# Fitting a nanobody to a charged helical face of SKIP19

A surface rich in arginine and lysine poses a chemical problem: its long, flexible side chains are comfortable in water, and a binder must compensate for any it buries. This largely helical site on the Arabidopsis thaliana F-box protein SKIP19 mixes such residues with carboxylates and hydrophobic groups.

Target sequence: MASSSSPPAAMEVGESTNWTELPPELTSAILHRLGAIEILENAQKVCRSWRRVCKDPSMWRKIDMHNLGDLDDMDYNLEIMCRHAVDRSQGGLVDIGIWYFGTVDLLNYIAHRSSNLRSLRLIRCSQITDDGFVEAVVKLPLEELELSYCSFSVESLRVVGQCCLNMKTLKLNKHPQKENDDDALAIAETMPKLRHLQLCGNGLSDTGLNAILDNCSNLEHLDLRRCFNVNLVGDLQKRCFESVKVVRHPNDSIHDIDIGSSEDEDPYDFSDIDLMSGDDDFEGYYDFSGASDFSDYDQFDF

Starting nanobody: QVQLQESGGGLVQAGGSLRLSCAASGFEFDYYAMGWYRQAPGKEREFVATISSGGSTYYADSVKGRFTISRDNAKNTVYLQMNSLKPEDTAVYYCAADWGSEYEDYDYWGQGTQVTVSS

Backbone model:
Amino acid sequence: MASSSSPPAAMEVGESTNWTELPPELTSAILHRLGAIEILENAQKVCRSWRRVCKDPSMWRKIDMHNLGDLDDMDYNLEIMCRHAVDRSQGGLVDIGIWYFGTVDLLNYIAHRSSNLRSLRLIRCSQITDDGFVEAVVKLPLEELELSYCSFSVESLRVVGQCCLNMKTLKLNKHPQKENDDDALAIAETMPKLRHLQLCGNGLSDTGLNAILDNCSNLEHLDLRRCFNVNLVGDLQKRCFESVKVVRHPNDSIHDIDIGSSEDEDPYDFSDIDLMSGDDDFEGYYDFSGASDFSDYDQFDF
Amino acid sequence: QVQLQESGGGLVQAGGSLRLSCAASGFEFDYYAMGWYRQAPGKEREFVATISSGGSTYYADSVKGRFTISRDNAKNTVYLQMNSLKPEDTAVYYCAADWGSEYEDYDYWGQGTQVTVSS
């Protein structure tokens, strides 16, 4: 129920604006800033003018289903709402972000109806199988893919790279991993057109990074934050700065990473020590060299 | 594919009753508001009744007390019980479905069923 009270940020009391009388073009500009939930639950109910704008397929070329992840407490089903939003796009959907509630059935719904989808963002979607993900995604002309805090295999990533030949942006964010170059090698082998690569928390080593630099010659932005098995010094550092316009270092701040339902879900959050209790028999804090509390938990200072 | 199929229309004498049904498919019926609208020849389509996904009902003043909207989520069907019918109720009746809007431009519409009330 928490999302039902989201205020329309552009229409604060102190503005003395009768927003129900705005021209449609201005209304559209304001409403384009809202996520799908806010539009469907609130903005489309304000007046007939706003309803008409909210129903226009051009409003649904990009769908942002950002939410706080408290799915059991809502009066509505986000998966069903997302299907409705996709219907409103009338086949024109090019960019969709899904947080928490993604399923194989939803991905198939989107893929069947959105043949021009260029950008897919999945954040903390734990219910999607590798096979279901691959089956849905290989049909799509993706140029941008985000998989943040999802548990897809390297083989799934390899198949996506082999089938989505115009991949230009990849964000593959994980809780800090022990050394493993498999993702880096799959990216190097299958995604030579990448311009933007974000690998927060990846286990790649200098070997994996060199493979990416060898094969992704168009790379403009490389984000290696929390890649604690990369030693970005000497020749490798020089190679990165000569080849890539913007490089984020393993120890750089992560405050600006969009990681889920809110920025206050700090990726450092190992507050759930219970995650380590029985099924986590190694130090879930690999490469902790300080009090950074690099944890894959969602603790806040409440 | 979304489909709304109305039934139950027909010819009835003034003072009589009819029950309209609308079978829905192609969407998750339980999460949608359902409504009935009508259009008489030469007039604009007008609101008759709506029922929210939670069962709350609202009626046009012209039918309040005479018409009852209800829904059966197990059968994906919305009903309009029309009692004390008047010649002025003669129209094509349309079933509609929407995500929470009260306005006449609902997202999904049926093809309509004719109701004719003779004096």

All structures and binding effects here are computed rather than measured. Numbering runs sequentially along each chain, without an antibody scheme.

At the start, the binder's CDR3 sets Trp99 against target Leu40, Ile80, Met81 and His84, while its acidic residues pair with target Arg48, Arg51 and Arg88. Each mutant is built from, and compared with, the working design, the best so far.

## 1. p.Glu28Thr

Glu28 in CDR1 rests against target Ile80. With threonine there, predicted affinity falls sharply, and the starting design stays. The mutant cannot be placed reliably on the target, so its contacts offer no explanation.

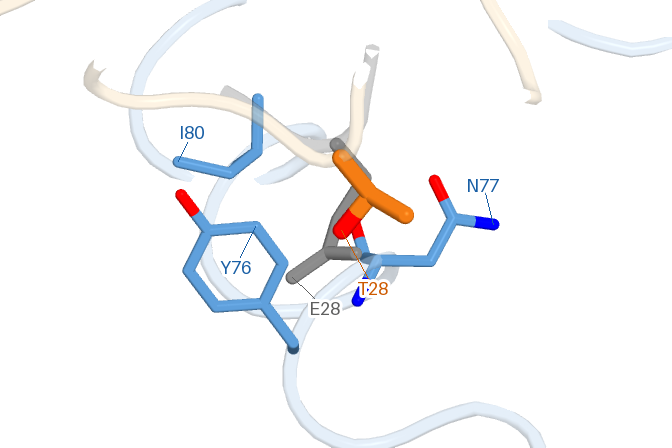
The p.Glu28Thr site, with the old binder overlaid on the new pose: old side chain gray, new one orange, and target Tyr76, Asn77 and Ile80 blue. Throughout, dashed lines are the polar contacts of just the one model drawn; a bond that most other predictions lack is treated as absent in the text.

## 2. p.Phe27Arg, p.Tyr58Asn and p.Glu102Ser

These residues lie in CDR1, CDR2 and CDR3 respectively, and none touches the target consistently. The mutant ranks better and becomes the working design.

Arg27 lies along target Ile80 and Arg83, forms a salt bridge with Asp87 and hydrogen-bonds to Tyr109. Its aliphatic stem and charged tip seem suited to that mixed patch. Asn58 makes no steady contact and Ser102 only grazes target Arg51, so Arg27 is the likeliest contributor, though this mutant does not isolate it.

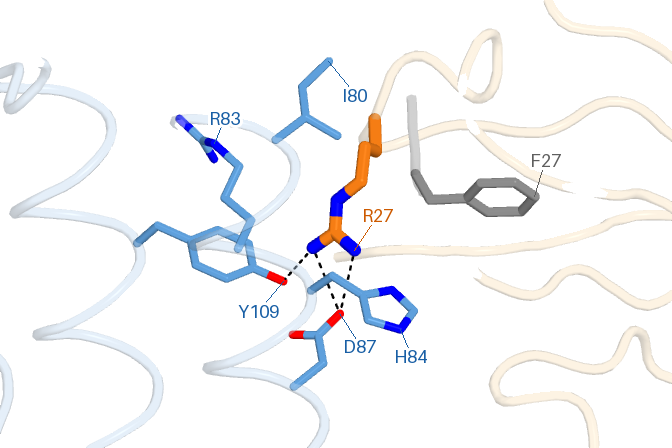
The p.Phe27Arg site with target Ile80, Arg83, His84, Asp87 and Tyr109.

## 3. p.Tyr106Glu

Tyr106 in CDR3 hydrogen-bonds through its backbone to target Lys55. Glutamate leaves predicted affinity about level and is not kept. Glu106 pairs with target Arg51, but binder Glu104 loses its bridge to target Arg48, so one ion pair may simply replace another.

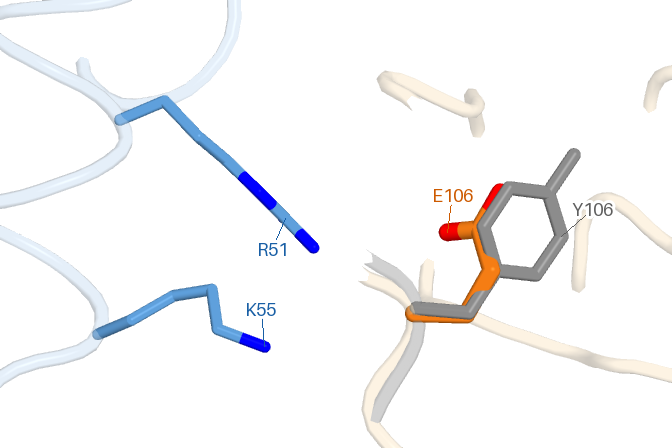
The p.Tyr106Glu site with target Arg51 and Lys55.

## 4. p.Arg27Leu

Leucine replaces the arginine that touches target Ile80, Arg83, Asp87 and Tyr109. The modelled interaction gets weaker, so Arg27 stays. Leu27 finds no lasting partner, which suggests that the position needs arginine's reach and polar tip. Neither leucine nor the original phenylalanine engages this patch.

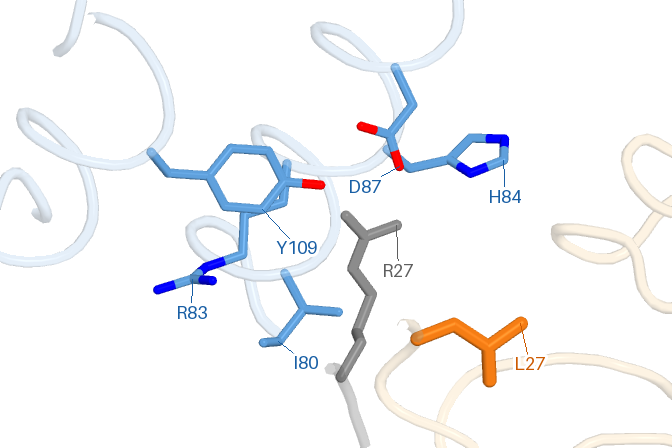
The p.Arg27Leu site with target Ile80, Arg83, His84, Asp87 and Tyr109.

## 5. p.Gly100Asp

Gly100 in CDR3 only brushes target Lys45. The aspartate mutant is a better predicted binder and is carried forward. Asp100 lies against that lysine, and binder Tyr103 gains a hydrogen bond to the lysine's backbone. No new salt bridge appears, but added contact and negative charge beside a basic surface plausibly help.

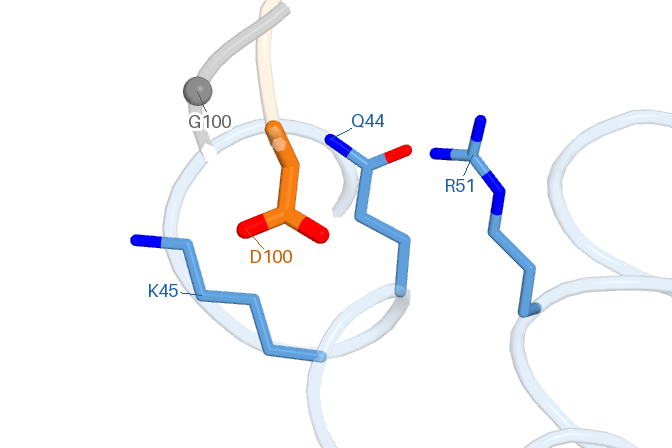
The p.Gly100Asp site with target Gln44, Lys45 and Arg51.

## 6. p.Gly26Glu and p.Gly54Ser

Neither Gly26 in CDR1 nor Gly54 in CDR2 has a steady target contact. The double mutant ranks about the same and is set aside. Glu26 bridges to target Arg83 and meets Tyr109, while Ser54 stays free. Two losses may offset this: binder Arg27 leaves target Ile80, and binder Tyr103 gives up its bond to the target Lys45 backbone.

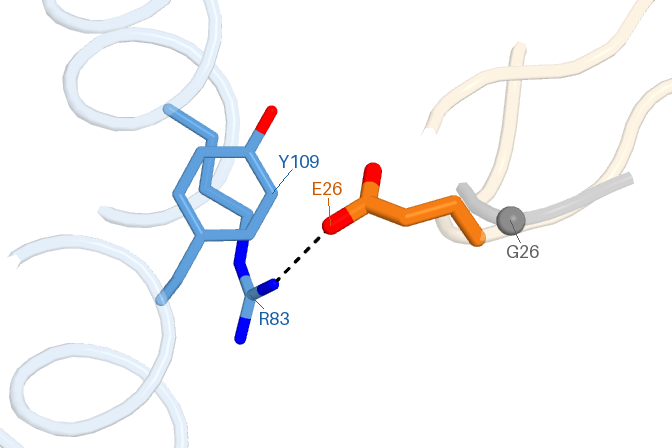
The p.Gly26Glu site with target Arg83 and Tyr109.

## 7. p.Ser53Arg and p.Ser101Ala

Ser53 in CDR2 and Ser101 in CDR3 lack stable target partners in the working design. Predicted affinity hardly moves, and neither mutation is kept. Arg53 forms a salt bridge with target Glu41, while Ala101 remains unengaged. The ion pair may only repay the cost of stripping water from its charges.

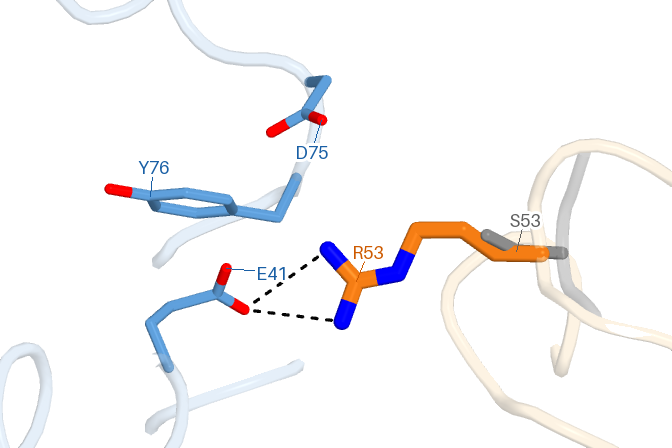
The p.Ser53Arg site with target Glu41, Asp75 and Tyr76.

## 8. p.Tyr31Trp and p.Asn58Tyr

Tyr31 in CDR1 sits against target Tyr76, Asn77 and Ile80, whereas binder Asn58 is off the interface. This mutant is probably inferior by the score and is dropped. Trp31 meets the same residues, and Tyr58 none consistently. Binder Arg27 loses target Ile80, perhaps because the larger ring disturbs CDR1, but CDR3 gains salt bridges, so the cause is unclear.

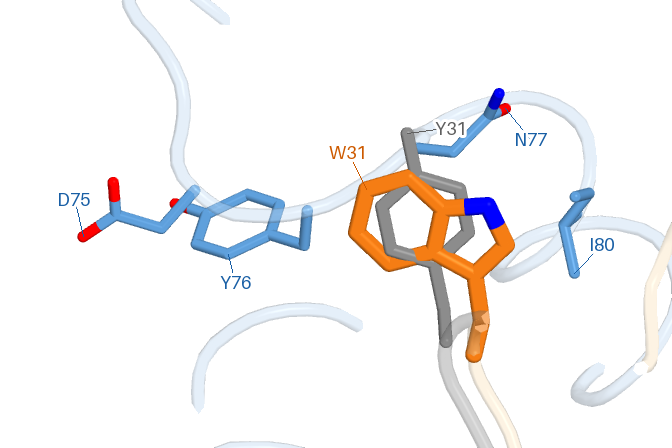
The p.Tyr31Trp site with target Asp75, Tyr76, Asn77 and Ile80.

## 9. p.Ser53Arg and p.Ser101Thr

The same two unengaged serines change, now with threonine at 101. The modelled interaction is about as strong as before, and both serines stay. Thr101 finds no steady partner. Arg53 pairs with target Glu41 but also approaches Lys45, whose like charge may cancel some of the benefit.

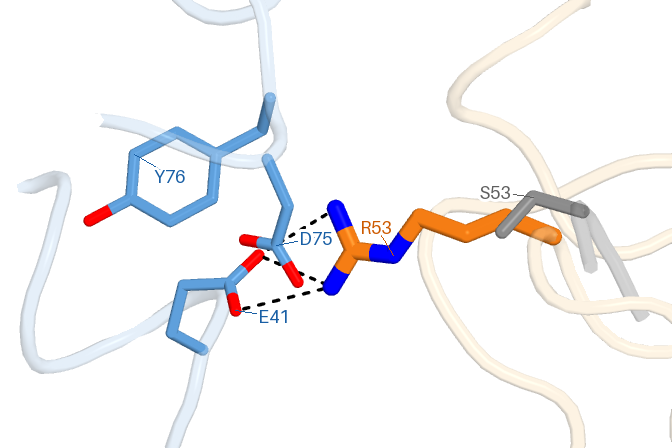
The p.Ser53Arg site with target Glu41, Asp75 and Tyr76.

## 10. p.Ser102Pro

Ser102 in CDR3 makes only glancing contact with target Lys45. With proline, predicted affinity rises, giving a new working design. The ring settles against that lysine as binder Asp100 loses its contact there. Binder Ser101 now hydrogen-bonds to target Arg51, and binder Asp107 presses against target Arg88. Proline restricts the backbone and may hold the loop in a suitable shape.

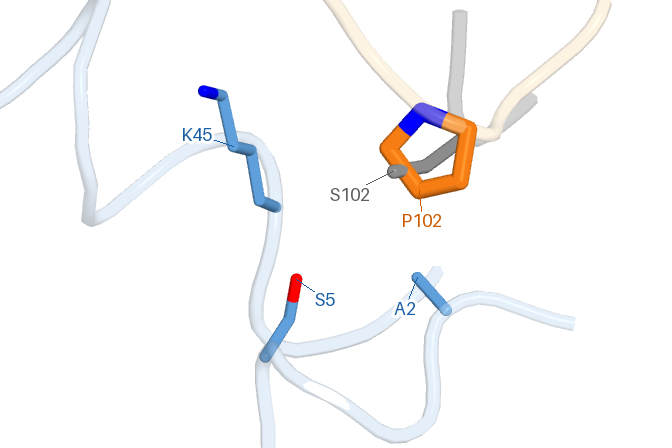
The p.Ser102Pro site with target Ala2, Ser5 and Lys45.

## 11. p.Ser53Arg, p.Pro102Ser and p.Glu104Asp

In the binder, Ser53 is free, Pro102 touches target Lys45, and Glu104 pairs with target Arg48. The result is a slightly poorer predicted binder, which is not kept. Arg53 reaches target Glu41, but Ser102 only skims the lysine and the shorter Asp104 loses the salt bridge. Either CDR3 mutation could account for the decline.

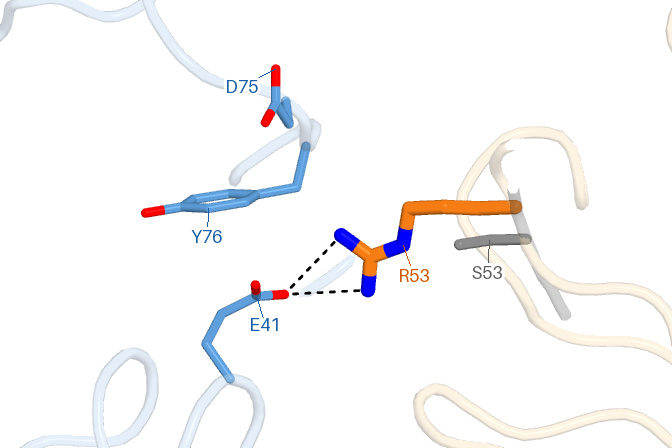
The p.Ser53Arg site with target Glu41, Asp75 and Tyr76.

## 12. p.Gly26Glu

Binder Gly26, still without a steady contact, now changes alone. The mutant is superior by the score and becomes the working design.

Glu26 again bridges to target Arg83 and lies against Tyr109, but this time binder Arg27 gains contact with target Ile80. The adjacent Glu26 and Arg27 appear to complement the target's Arg83 and Asp87. Mutant 6 had Ser54 and lacked Pro102, so the benefit seems to depend on context.

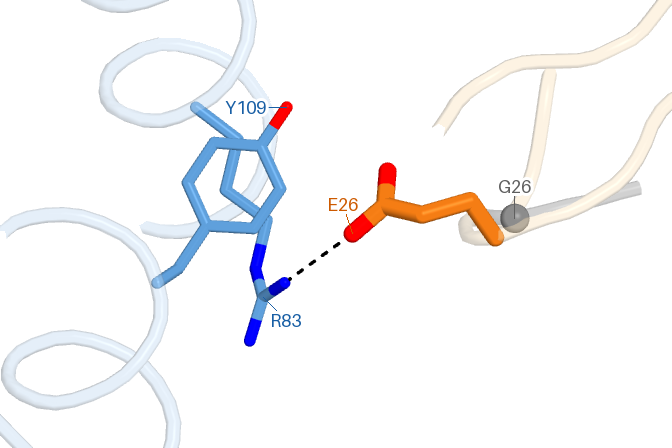
The p.Gly26Glu site with target Arg83 and Tyr109.

## 13. p.Ser53Arg

Here the unengaged Ser53 of CDR2 is the only residue changed. The ranking is essentially unaltered, and serine stays. Arg53 lies near both target Glu41 and Lys45, while binder Asp100 and Ser101 lose hydrogen bonds to the target. Repulsion and those losses may balance the new salt bridge.

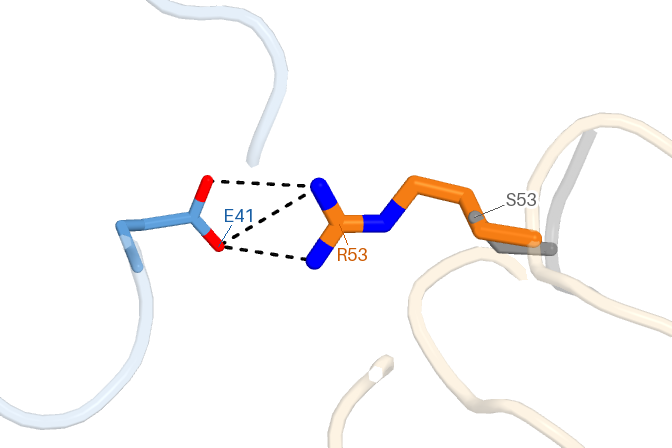
The p.Ser53Arg site with target Glu41.

## 14. p.Gly54Ser

Gly54 in CDR2 lies clear of the target. Serine makes no appreciable difference to predicted affinity and is not adopted. It too is out of reach, which makes it a less likely explanation for the flat result of mutant 6.

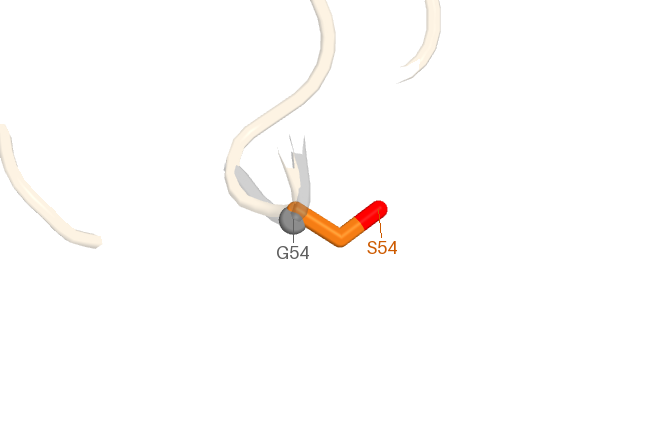
The p.Gly54Ser site, with no target residue near enough to draw.

## 15. p.Glu28Thr, p.Ser53Arg and p.Pro102Ser

In the binder, Glu28 now just grazes target Ile80, Ser53 is free, and Pro102 rests on target Lys45. The modelled interaction gets far weaker, and the mutant is discarded.

Thr28 does contact target Ile80, but binder Arg27 loses it, and binder Glu26 lets go of target Arg83 and Tyr109. Arg53 again sits by target Glu41 and Lys45, and Ser102 scarcely reaches that lysine. Mutant 11 carried these last two mutations with only a slight loss, whereas p.Glu28Thr alone was very costly, so threonine is the main suspect. Its β-branch, or the lost charge, may alter how CDR1 sits.

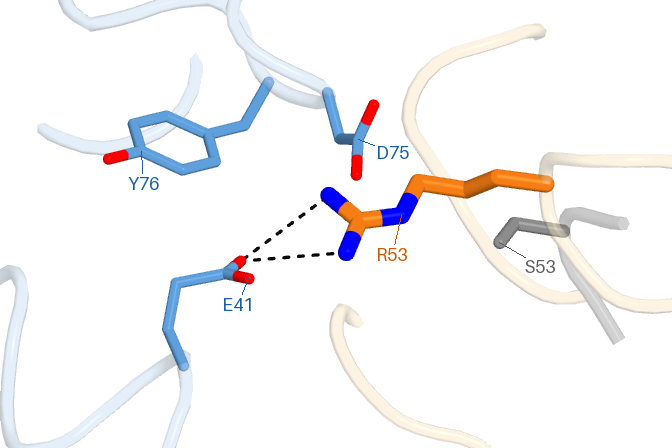
The p.Ser53Arg site with target Glu41, Asp75 and Tyr76.

## 16. p.Ser53Arg and p.Gly54Ser

Neither of these CDR2 neighbours holds the target. The mutant ranks level with the working design, which stays. Arg53 again combines a bridge to target Glu41 with proximity to Lys45, and Ser54 has no partner, consistent with each mutation being neutral alone.

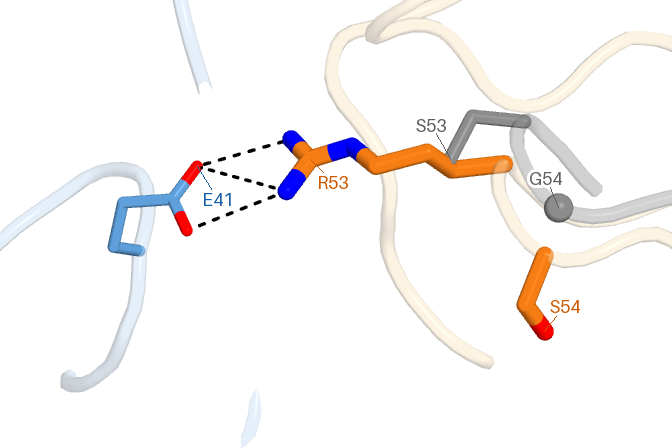
The p.Ser53Arg and p.Gly54Ser sites with target Glu41.

## 17. p.Asp30Lys

This mutation reverses the charge of a CDR1 residue with no steady target contact. Predicted affinity is much the same, and Asp30 is retained. Lys30 is equally unengaged, which probably explains the tolerance, although binder Tyr31 loses touch with target Asp75.

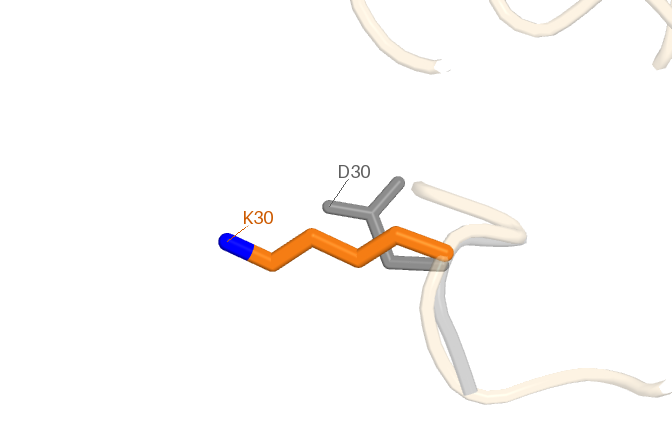
The p.Asp30Lys site, with no target residue near enough to draw.

## The final design and what the site favors

The best design overall is mutant 12, which ranks far better than the start and has a confidently predicted interface. Relative to the start, it carries p.Gly26Glu, p.Phe27Arg, p.Tyr58Asn, p.Gly100Asp and p.Glu102Pro.

Final sequence: QVQLQESGGGLVQAGGSLRLSCAASEREFDYYAMGWYRQAPGKEREFVATISSGGSTNYADSVKGRFTISRDNAKNTVYLQMNSLKPEDTAVYYCAADWDSPYEDYDYWGQGTQVTVSS

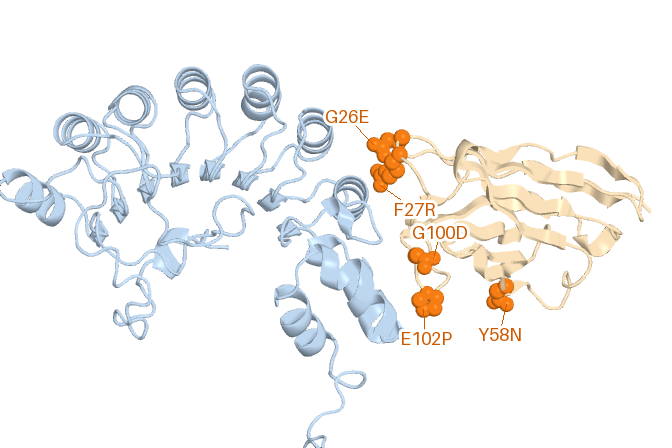
The final complex, with the target pale blue, the binder pale orange and side chains that differ from the start as orange spheres.

The predictions favor an aromatic centre surrounded by matched charges. Binder Trp99 covers target Leu40, Ile80, Met81 and His84, supported by binder Tyr31, Tyr32 and Tyr108. On the basic side, binder Tyr103 lies against target Lys45, Cys47, Arg48 and Arg51, while binder Asp98, Asp105 and Asp107 between them pair with target Arg51, Lys55 and Arg88. Of these binder positions only 31 is varied, so the others' importance is inferred from contacts.

In CDR1, the predictions favor glutamate at 26 facing target Arg83, arginine at 27 reaching target Asp87, and glutamate retained at 28 despite its sparse contact. In CDR3, they favor aspartate at 100 and proline at 102, both beside target Lys45. They disfavor threonine at 28 most strongly, then leucine at 27, and probably Trp31 combined with Tyr58. They give no reward for Ser54 or Lys30 away from the interface, or for the salt bridges from Arg53 and Glu106: a new ion pair appears to help only when the surrounding contacts and charges accommodate it.